# Designing a minibinder for a DUF4440 domain-containing protein

The target is a DUF4440 domain-containing protein from Alphaproteobacteria.

Target sequence: MRSTGARDHEELKRLNARINDAENRGDRVFLAAVLAPKFAFQRADPERTVDDAGTFLQKVAPGGERTIRVLKPIQLFNDRALVQCIVTQGGRDYHNLRLFVRRDEEWKLLAWANEPH

Starting binder: MSEVKGVKIKISIEFDEETKRPTLRAEIEAKTEENAEIVEEVLAKFLLKMVPSLKNPKKFREAVKEFIEEIARRIR

This is the structural model for those sequences.
Amino acid sequence: MRSTGARDHEELKRLNARINDAENRGDRVFLAAVLAPKFAFQRADPERTVDDAGTFLQKVAPGGERTIRVLKPIQLFNDRALVQCIVTQGGRDYHNLRLFVRRDEEWKLLAWANEPH
Amino acid sequence: MSEVKGVKIKISIEFDEETKRPTLRAEIEAKTEENAEIVEEVLAKFLLKMVPSLKNPKKFREAVKEFIEEIARRIR
């Protein structure tokens, strides 16, 4: 298997930054477009809530002021990517693990889990 | 490294010097799109278990073992 690694890494890094910005702005239209059909997100809350796309989008609201640092390396295989990032919000760091899949030349977010640091 | 009929997987915890916390290190190869789809499906479920386990090496190892075993069942 060969990877176009540098381009995919930069594209995924930009996409994760755009997702972070969209969360801060409450841009549900962008976020809905980036989610894969079977999207699931396990939140870091004490209940370990797992949101589907509809529930995740309903919870999106502006004013979060999240910052993001995408960690290296990004593991790529067969047009899939496993991305780790640290998101800081409210003075707390959250470790995020995101699985992306490429469909029709676009990366879509399929699975996401996070945990407070 | 675990290897099952055209899938190679190595998953471990590494300490990241920059963030000072445990992080995931994953190396995944799948020879076919069919196998990649299986890995994708199982990996999605694994993420939901794995991130809470990064702080607990025993639970992390158990989660990785379950992930590998499920992959093996799906492509046998």

All structures and binding effects here are predicted by computer, not measured in a laboratory.

## Glu18 to Ala, Arg21 to Leu, Ala36 to Asn, Leu47 to Glu

The starting binder is our first template. What do these four mutations do to it?

Prediction: A large loss, with no reliable bound structure. In the template, binder Glu18 forms a salt bridge with target Arg69, Arg21 hydrogen-bonds to target His117, and Ala36 rests on target Asn78. Binder Leu47 lies among the target's Leu82, Leu97, Leu99 and Ala111. Burying a charge there is probably costly, though any of the four mutations may contribute.

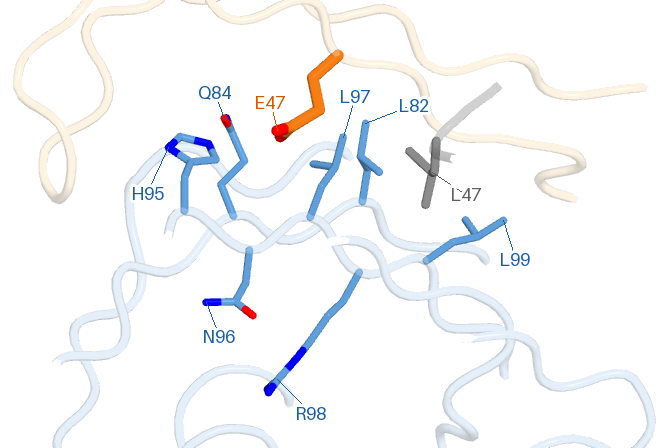
Leu47 to Glu, overlaid on the template's pose near target Leu82, Leu97 and Leu99, with the old side chain gray, the new one orange and target residues blue. The close-ups each come from a single predicted structure, whose polar contacts are dashed; a bond that most other predictions lack is treated as absent in the text.

## Arg21 to Gln, Ala44 to Arg

What if one arginine leaves the binder's third strand and another appears in its first helix?

Prediction: Modelled affinity hardly moves, and the template stays. Gln21 still touches target His117 but lacks the hydrogen bond. Where Ala44 only grazed the target, Arg44 reaches target Leu110 and hydrogen-bonds to the backbone of target Lys38. The two effects may cancel, or both may be small.

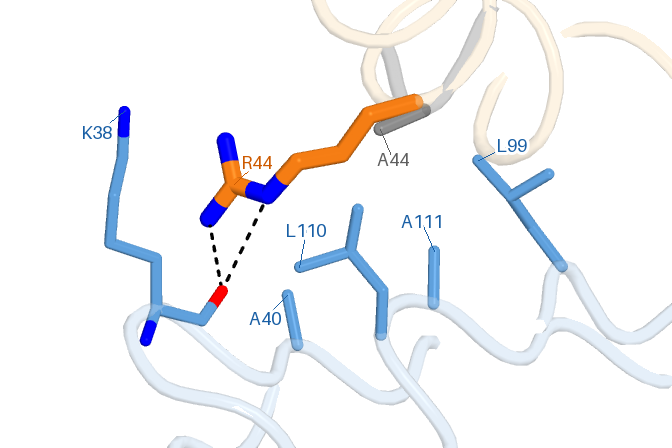
Ala44 to Arg, beside target Lys38 and Leu110.

## Leu47 to Val, Val51 to Leu

What happens when two residues a helical turn apart trade side chains?

Prediction: A gain, and this mutant becomes the template. The smaller Val47 gives up target Leu82, Arg98 and Leu99, keeps Leu97 and Ala111, and adds Trp112. The longer Leu51 retains target Leu97 and Ala113 through Glu115 while reaching His95 and Asn96. Nearby, binder Pro52 gains target Glu115, and binder Leu54 loosens from His95. The pair plausibly fits the target's sheet better while staying hydrophobic.

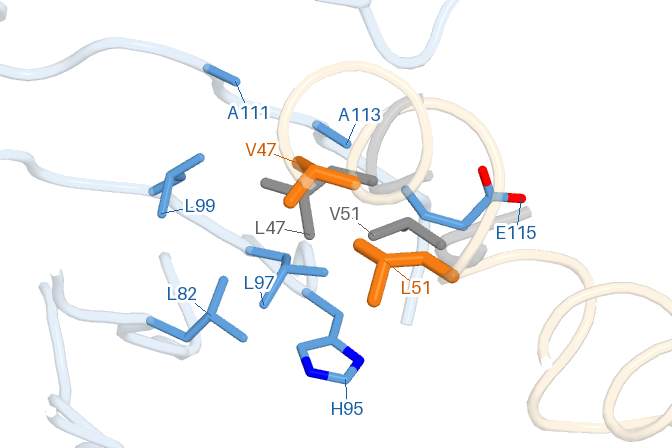
Leu47 to Val and Val51 to Leu, facing target His95, Leu97, Ala111 and Ala113.

## Asp16 to Asn, Thr23 to Ile

How does the template take a neutralized charge in its second strand and a greasier residue in its third?

Prediction: It is about as likely to bind, by the model, and neither mutation is kept. Asn16 loses the salt bridge that Asp16 made with target Arg69. Ile23 keeps target His95 but loses Leu71. That salt bridge seems dispensable here, perhaps because binder Glu18 can also pair with Arg69.

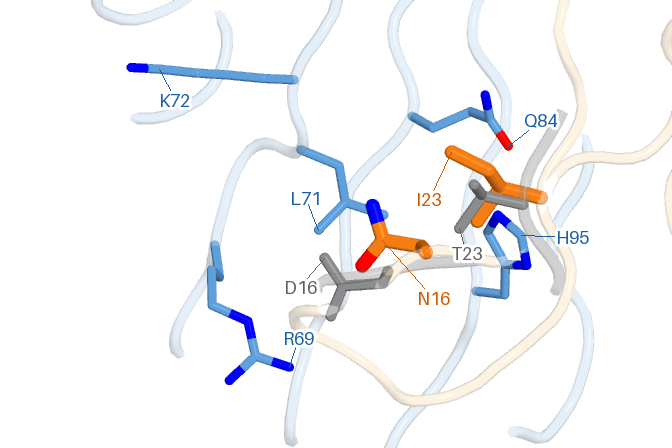
Asp16 to Asn and Thr23 to Ile, near target Arg69, Leu71 and His95.

## Ala36 to Phe, Val47 to Tyr, Leu48 to His, Met50 to Tyr

What do four aromatic rings do along the helix?

Prediction: Computed affinity falls sharply, and the model cannot place the binder with confidence. The replaced residues all touched the target: Ala36 at Asn78, Val47 at Leu97, Ala111 and Trp112, Leu48 at Gln42 and Val50, and Met50 at Leu97. Crowding is a reasonable inference, especially where alanine and valine sat, but no single ring can be blamed.

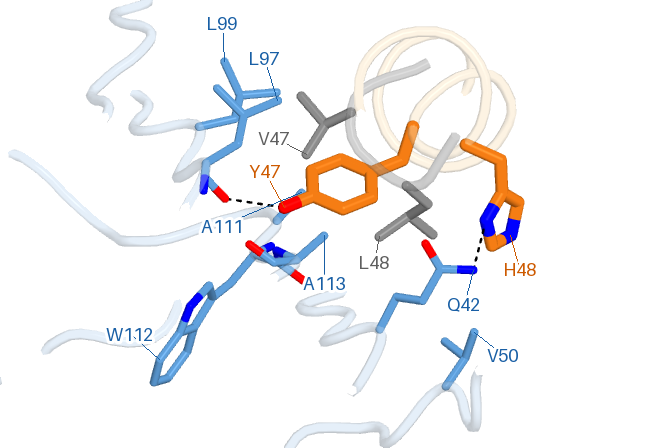
Val47 to Tyr and Leu48 to His, near target Gln42, Val50, Leu97 and Ala111.

## Glu27 to Val, Ile38 to Val

Does a valine in the third strand, with another in the helix, make a difference?

Prediction: Essentially no change, so both are dropped. Binder residue 27 only brushes target Gln75 in either form, and residue 38 has no lasting contact before or after. Both appear peripheral to binding.

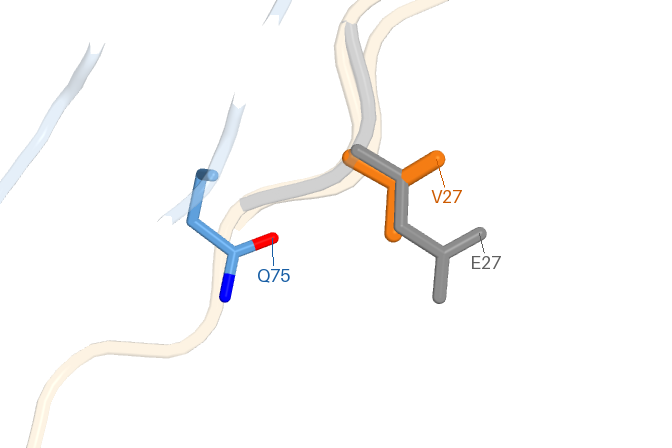
Glu27 to Val, beside target Gln75.

## Thr19 to Ile, Glu27 to Val

And if Val27 comes with an isoleucine in the loop before that strand?

Prediction: Predicted affinity is again level, and the template stands. Thr19 scarcely met the target, whereas Ile19 settles against target Arg69, Leu71 and Ile86. Val27 makes no stable contact. The contacts do not explain why the added hydrophobic packing brings no benefit.

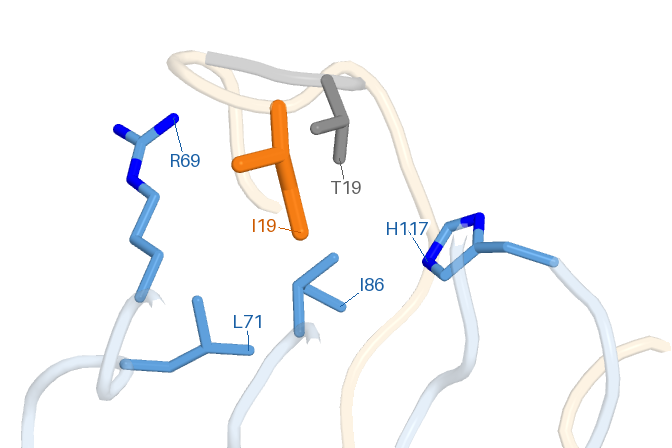
Thr19 to Ile, near target Arg69, Leu71 and Ile86.

## Asp16 to Gln, Glu37 to Lys, Ala44 to Phe, Pro52 to Trp

How does the binder fare with two fewer acids and two new aromatics?

Prediction: It is far less likely to bind, by the model. Gln16 loses the bridge to target Arg69, and Lys37 loses a faint contact with target Arg80. Phe44 adds target Lys38, while Trp52 leaves target Glu115 for Gln42 and Arg48. Binder Val47 also loses target Ala111, and binder Leu48 its backbone hydrogen bond to Gln42. Since removing the acid at 16 was tolerated before, the rings may be unseating the helix, though the mutations are not tested separately.

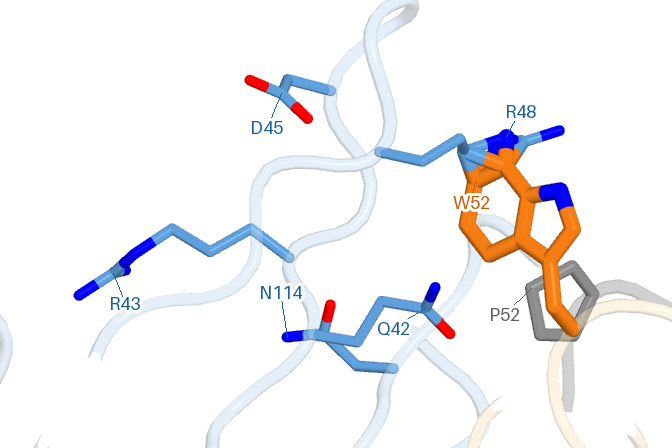
Pro52 to Trp, near target Gln42 and Arg48, with the template overlaid on the mutant's pose.

## Glu33 to Leu, Glu37 to Ala, Val39 to Ala, Glu40 to Tyr

What if the early turns of the helix become less polar?

Prediction: The predicted loss is severe, and no dependable pose emerges. In the template, binder Glu33 and Glu40 form salt bridges with target Arg80, Glu40 also pairs with target Arg103, and Glu37 lies close by. Binder Val39 covers target Phe77. The mutant probably suffers from leaving a positive patch without partners, and perhaps from thinner packing on Phe77.

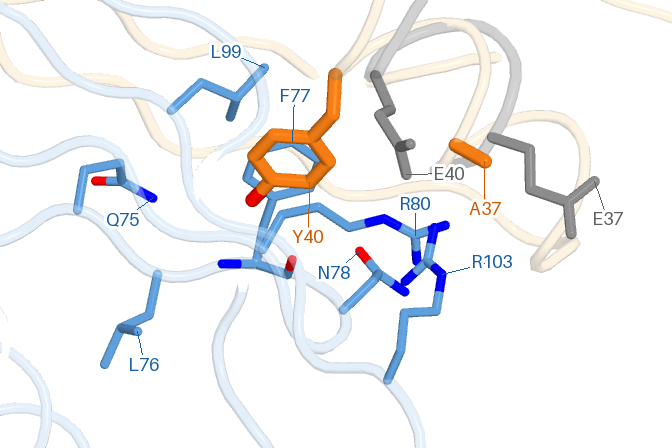
Glu37 to Ala and Glu40 to Tyr, overlaid on the template's pose near target Phe77, Arg80 and Arg103.

## Arg21 to Tyr, Ala26 to Gly, Glu27 to Asp, Leu43 to His

What follows from three mutations in the third strand and one in the helix?

Prediction: Modelled affinity drops steeply. The binder shifts, and the backbone hydrogen bond from its Leu24 moves from target Gln84 to Gln75. Tyr21 contacts target His95 and His117, while Gly26 and Asp27 barely reach the target. His43 hydrogen-bonds to target Arg80 but loses Leu82, which Leu43 covered along with Phe77 and Leu99. A polar ring in that hydrophobic patch, or a strand loosened by glycine, could explain the slip.

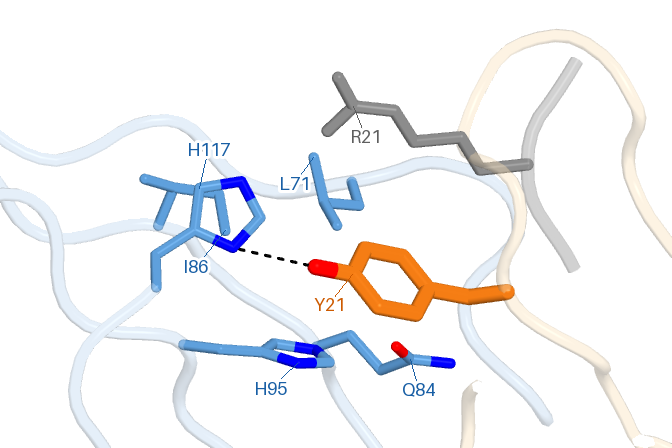
Arg21 to Tyr, near target His95 and His117, with the template overlaid on the mutant's pose.

## Arg21 to Tyr, Leu54 to Tyr

What does Tyr21 do alongside a second tyrosine at the end of the helix?

Prediction: The result is a predicted loss. Tyr21 touches target His117 without the hydrogen bond that Arg21 made to its backbone. Tyr54 lies against target His95, which Leu54 only skimmed, and hydrogen-bonds to target Gln84. Binder Pro52, however, loses target Glu115, so the new contacts may come at the expense of the helix's fit.

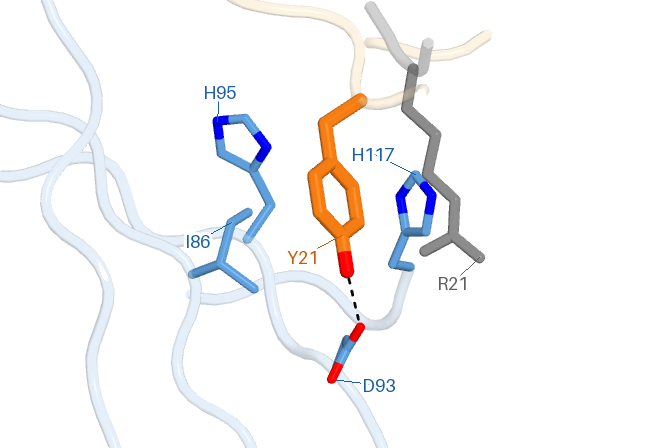
Arg21 to Tyr, beside target His95 and His117.

## Glu18 to Leu, Leu24 to Ser, Arg25 to Met, Glu33 to Ile

What happens when three charged residues turn hydrophobic and a leucine turns polar?

Prediction: A large predicted loss. None of the new residues holds a steady contact. Gone are the salt bridges from binder Glu18 and Glu33 to target Arg69 and Arg80, Leu24's hold on target Gln84 and Leu97, and Arg25's contact with target Pro73. The binder adopts another pose, with its Val7 and Ile9 on target Asn78 and Phe77, probably because several anchors vanish at once.

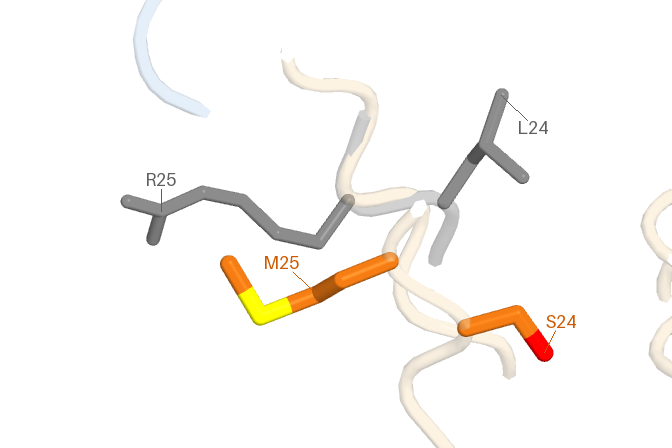
Leu24 to Ser and Arg25 to Met, with the template overlaid on the mutant's pose and no target residue near enough to draw.

## Arg21 to Gln, Leu24 to Ser

What about Ser24 with only Gln21 for company?

Prediction: Predicted affinity falls. Ser24 keeps the backbone hydrogen bond to target Gln84 but no longer covers Leu97, and binder Arg25 loses target Pro73. Gln21 again touches target His117 without a hydrogen bond. Because Gln21 appeared in an earlier neutral mutant, the missing leucine side chain is the likelier cause.

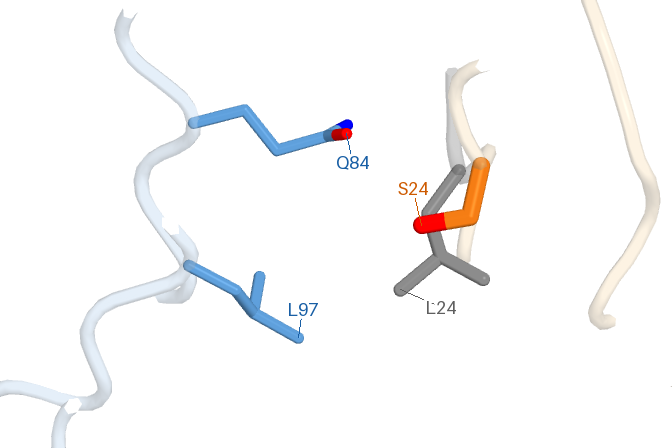
Leu24 to Ser, near target Gln84 and Leu97.

## Ile28 to Val, Leu54 to Tyr

How does Tyr54 fare when paired with a shorter residue in the third strand?

Prediction: This mutant is less likely to bind, by the model. Val28 still meets target Phe77 and Tyr54 rests on target His95, but binder Leu24 loses target Leu97 and Pro52 loses target Glu115. Both Tyr54 mutants lose that last contact, which casts suspicion on the tyrosine without clearing Val28.

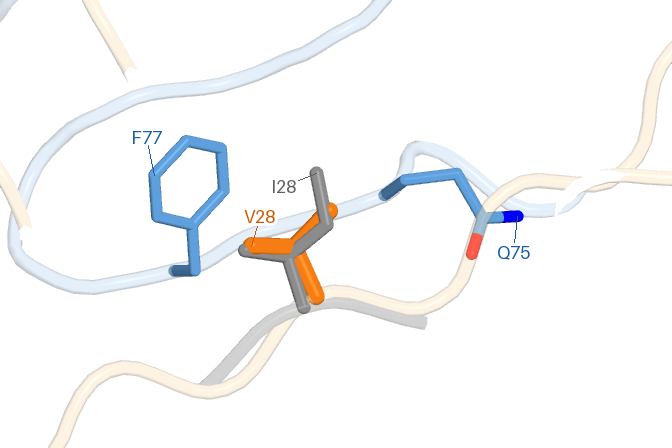
Ile28 to Val, near target Gln75 and Phe77.

## Arg25 to Tyr, Leu48 to Lys, Met50 to Leu, Pro52 to Thr

What comes of one strand mutation and three late in the helix?

Prediction: Predicted affinity rises, and all four pass into the new template. Tyr25 preserves the contact with target Pro73, and Thr52 the one with Glu115. Lys48 stays on target Gln42, trading a backbone hydrogen bond there and contact with Val50 for packing on Ala113 and a hydrogen bond to the backbone of Arg43. Leu50 gives up target Leu97, while binder Val47 gains Ala113. Lysine's long chain and polar tip may suit this edge of the site, and removing proline may relax the helix, but the credit belongs to the group.

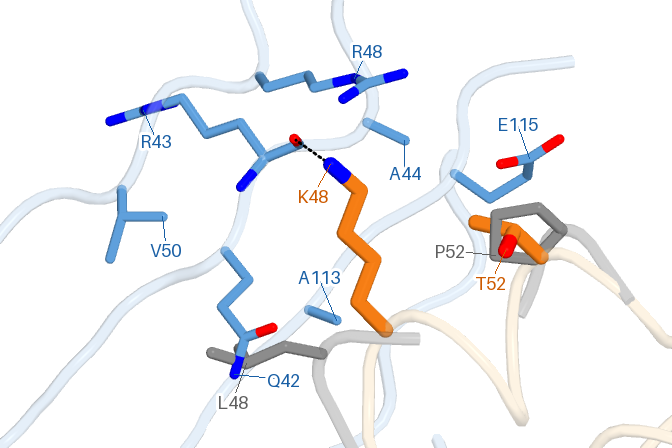
Leu48 to Lys and Pro52 to Thr, near target Gln42, Arg43, Ala113 and Glu115.

## Ala26 to Lys, Glu40 to Arg

What do two new positive charges do to this template?

Prediction: Computed affinity falls a long way, and the model finds no convincing complex. Binder Glu40 formed a salt bridge with target Arg80 and lay against Val101 and Leu110, so an arginine there probably brings repulsion. Lys26 may also be too long for the spot where alanine grazed target Gln75 and Leu82.

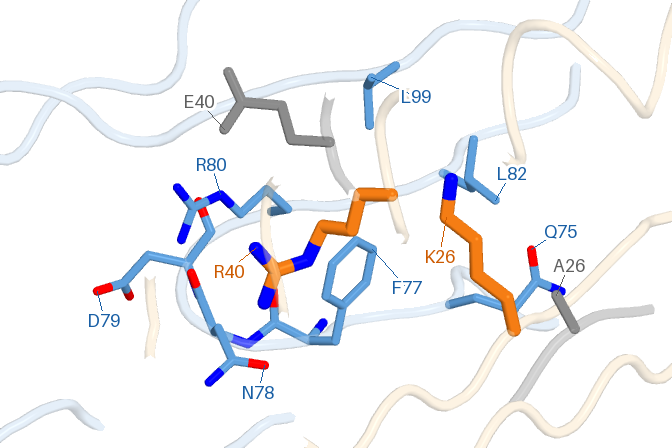
Ala26 to Lys and Glu40 to Arg, overlaid on the template's pose near target Gln75, Arg80 and Leu82.

## What does this target want from a binder?

The best design, with a confidently modelled interface and higher predicted affinity than the start, carries Tyr25, Val47, Lys48, Leu50, Leu51 and Thr52.

Final binder: MSEVKGVKIKISIEFDEETKRPTLYAEIEAKTEENAEIVEEVLAKFVKKLLTSLKNPKKFREAVKEFIEEIARRIR

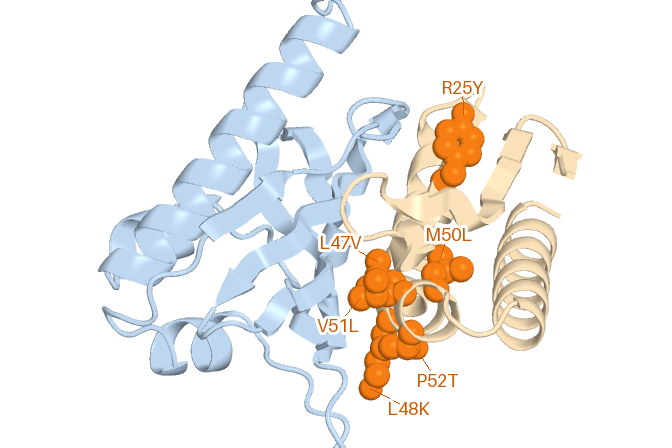
The final complex, with the target pale blue, the binder pale orange and side chains that differ from the start as orange spheres.

The predictions favor aliphatic side chains against the target's sheet: binder Leu24, Val47 and Leu51 around target Leu97, and binder Ile28, Val39 and Leu43 on target Phe77. Backbone hydrogen bonds from binder Leu24 and Ala30 to target Gln84 and Asn78 hold the strand in place.

Around that core, they favor acids facing the target's arginines, with binder Glu33 and Glu40 at Arg80 and Glu18 at Arg69. Binder Lys48 and Thr52 suit the rim by target Gln42 and Glu115, while binder positions 27 and 38 tolerate valine.

The predictions weigh against charged or polar residues at binder positions 24, 43 and 47, several new rings along the helix, tyrosine at 54, and removing or reversing the charges that face target Arg80. Each of these warnings rests on mutants with more than one mutation, so the individual causes remain inferences.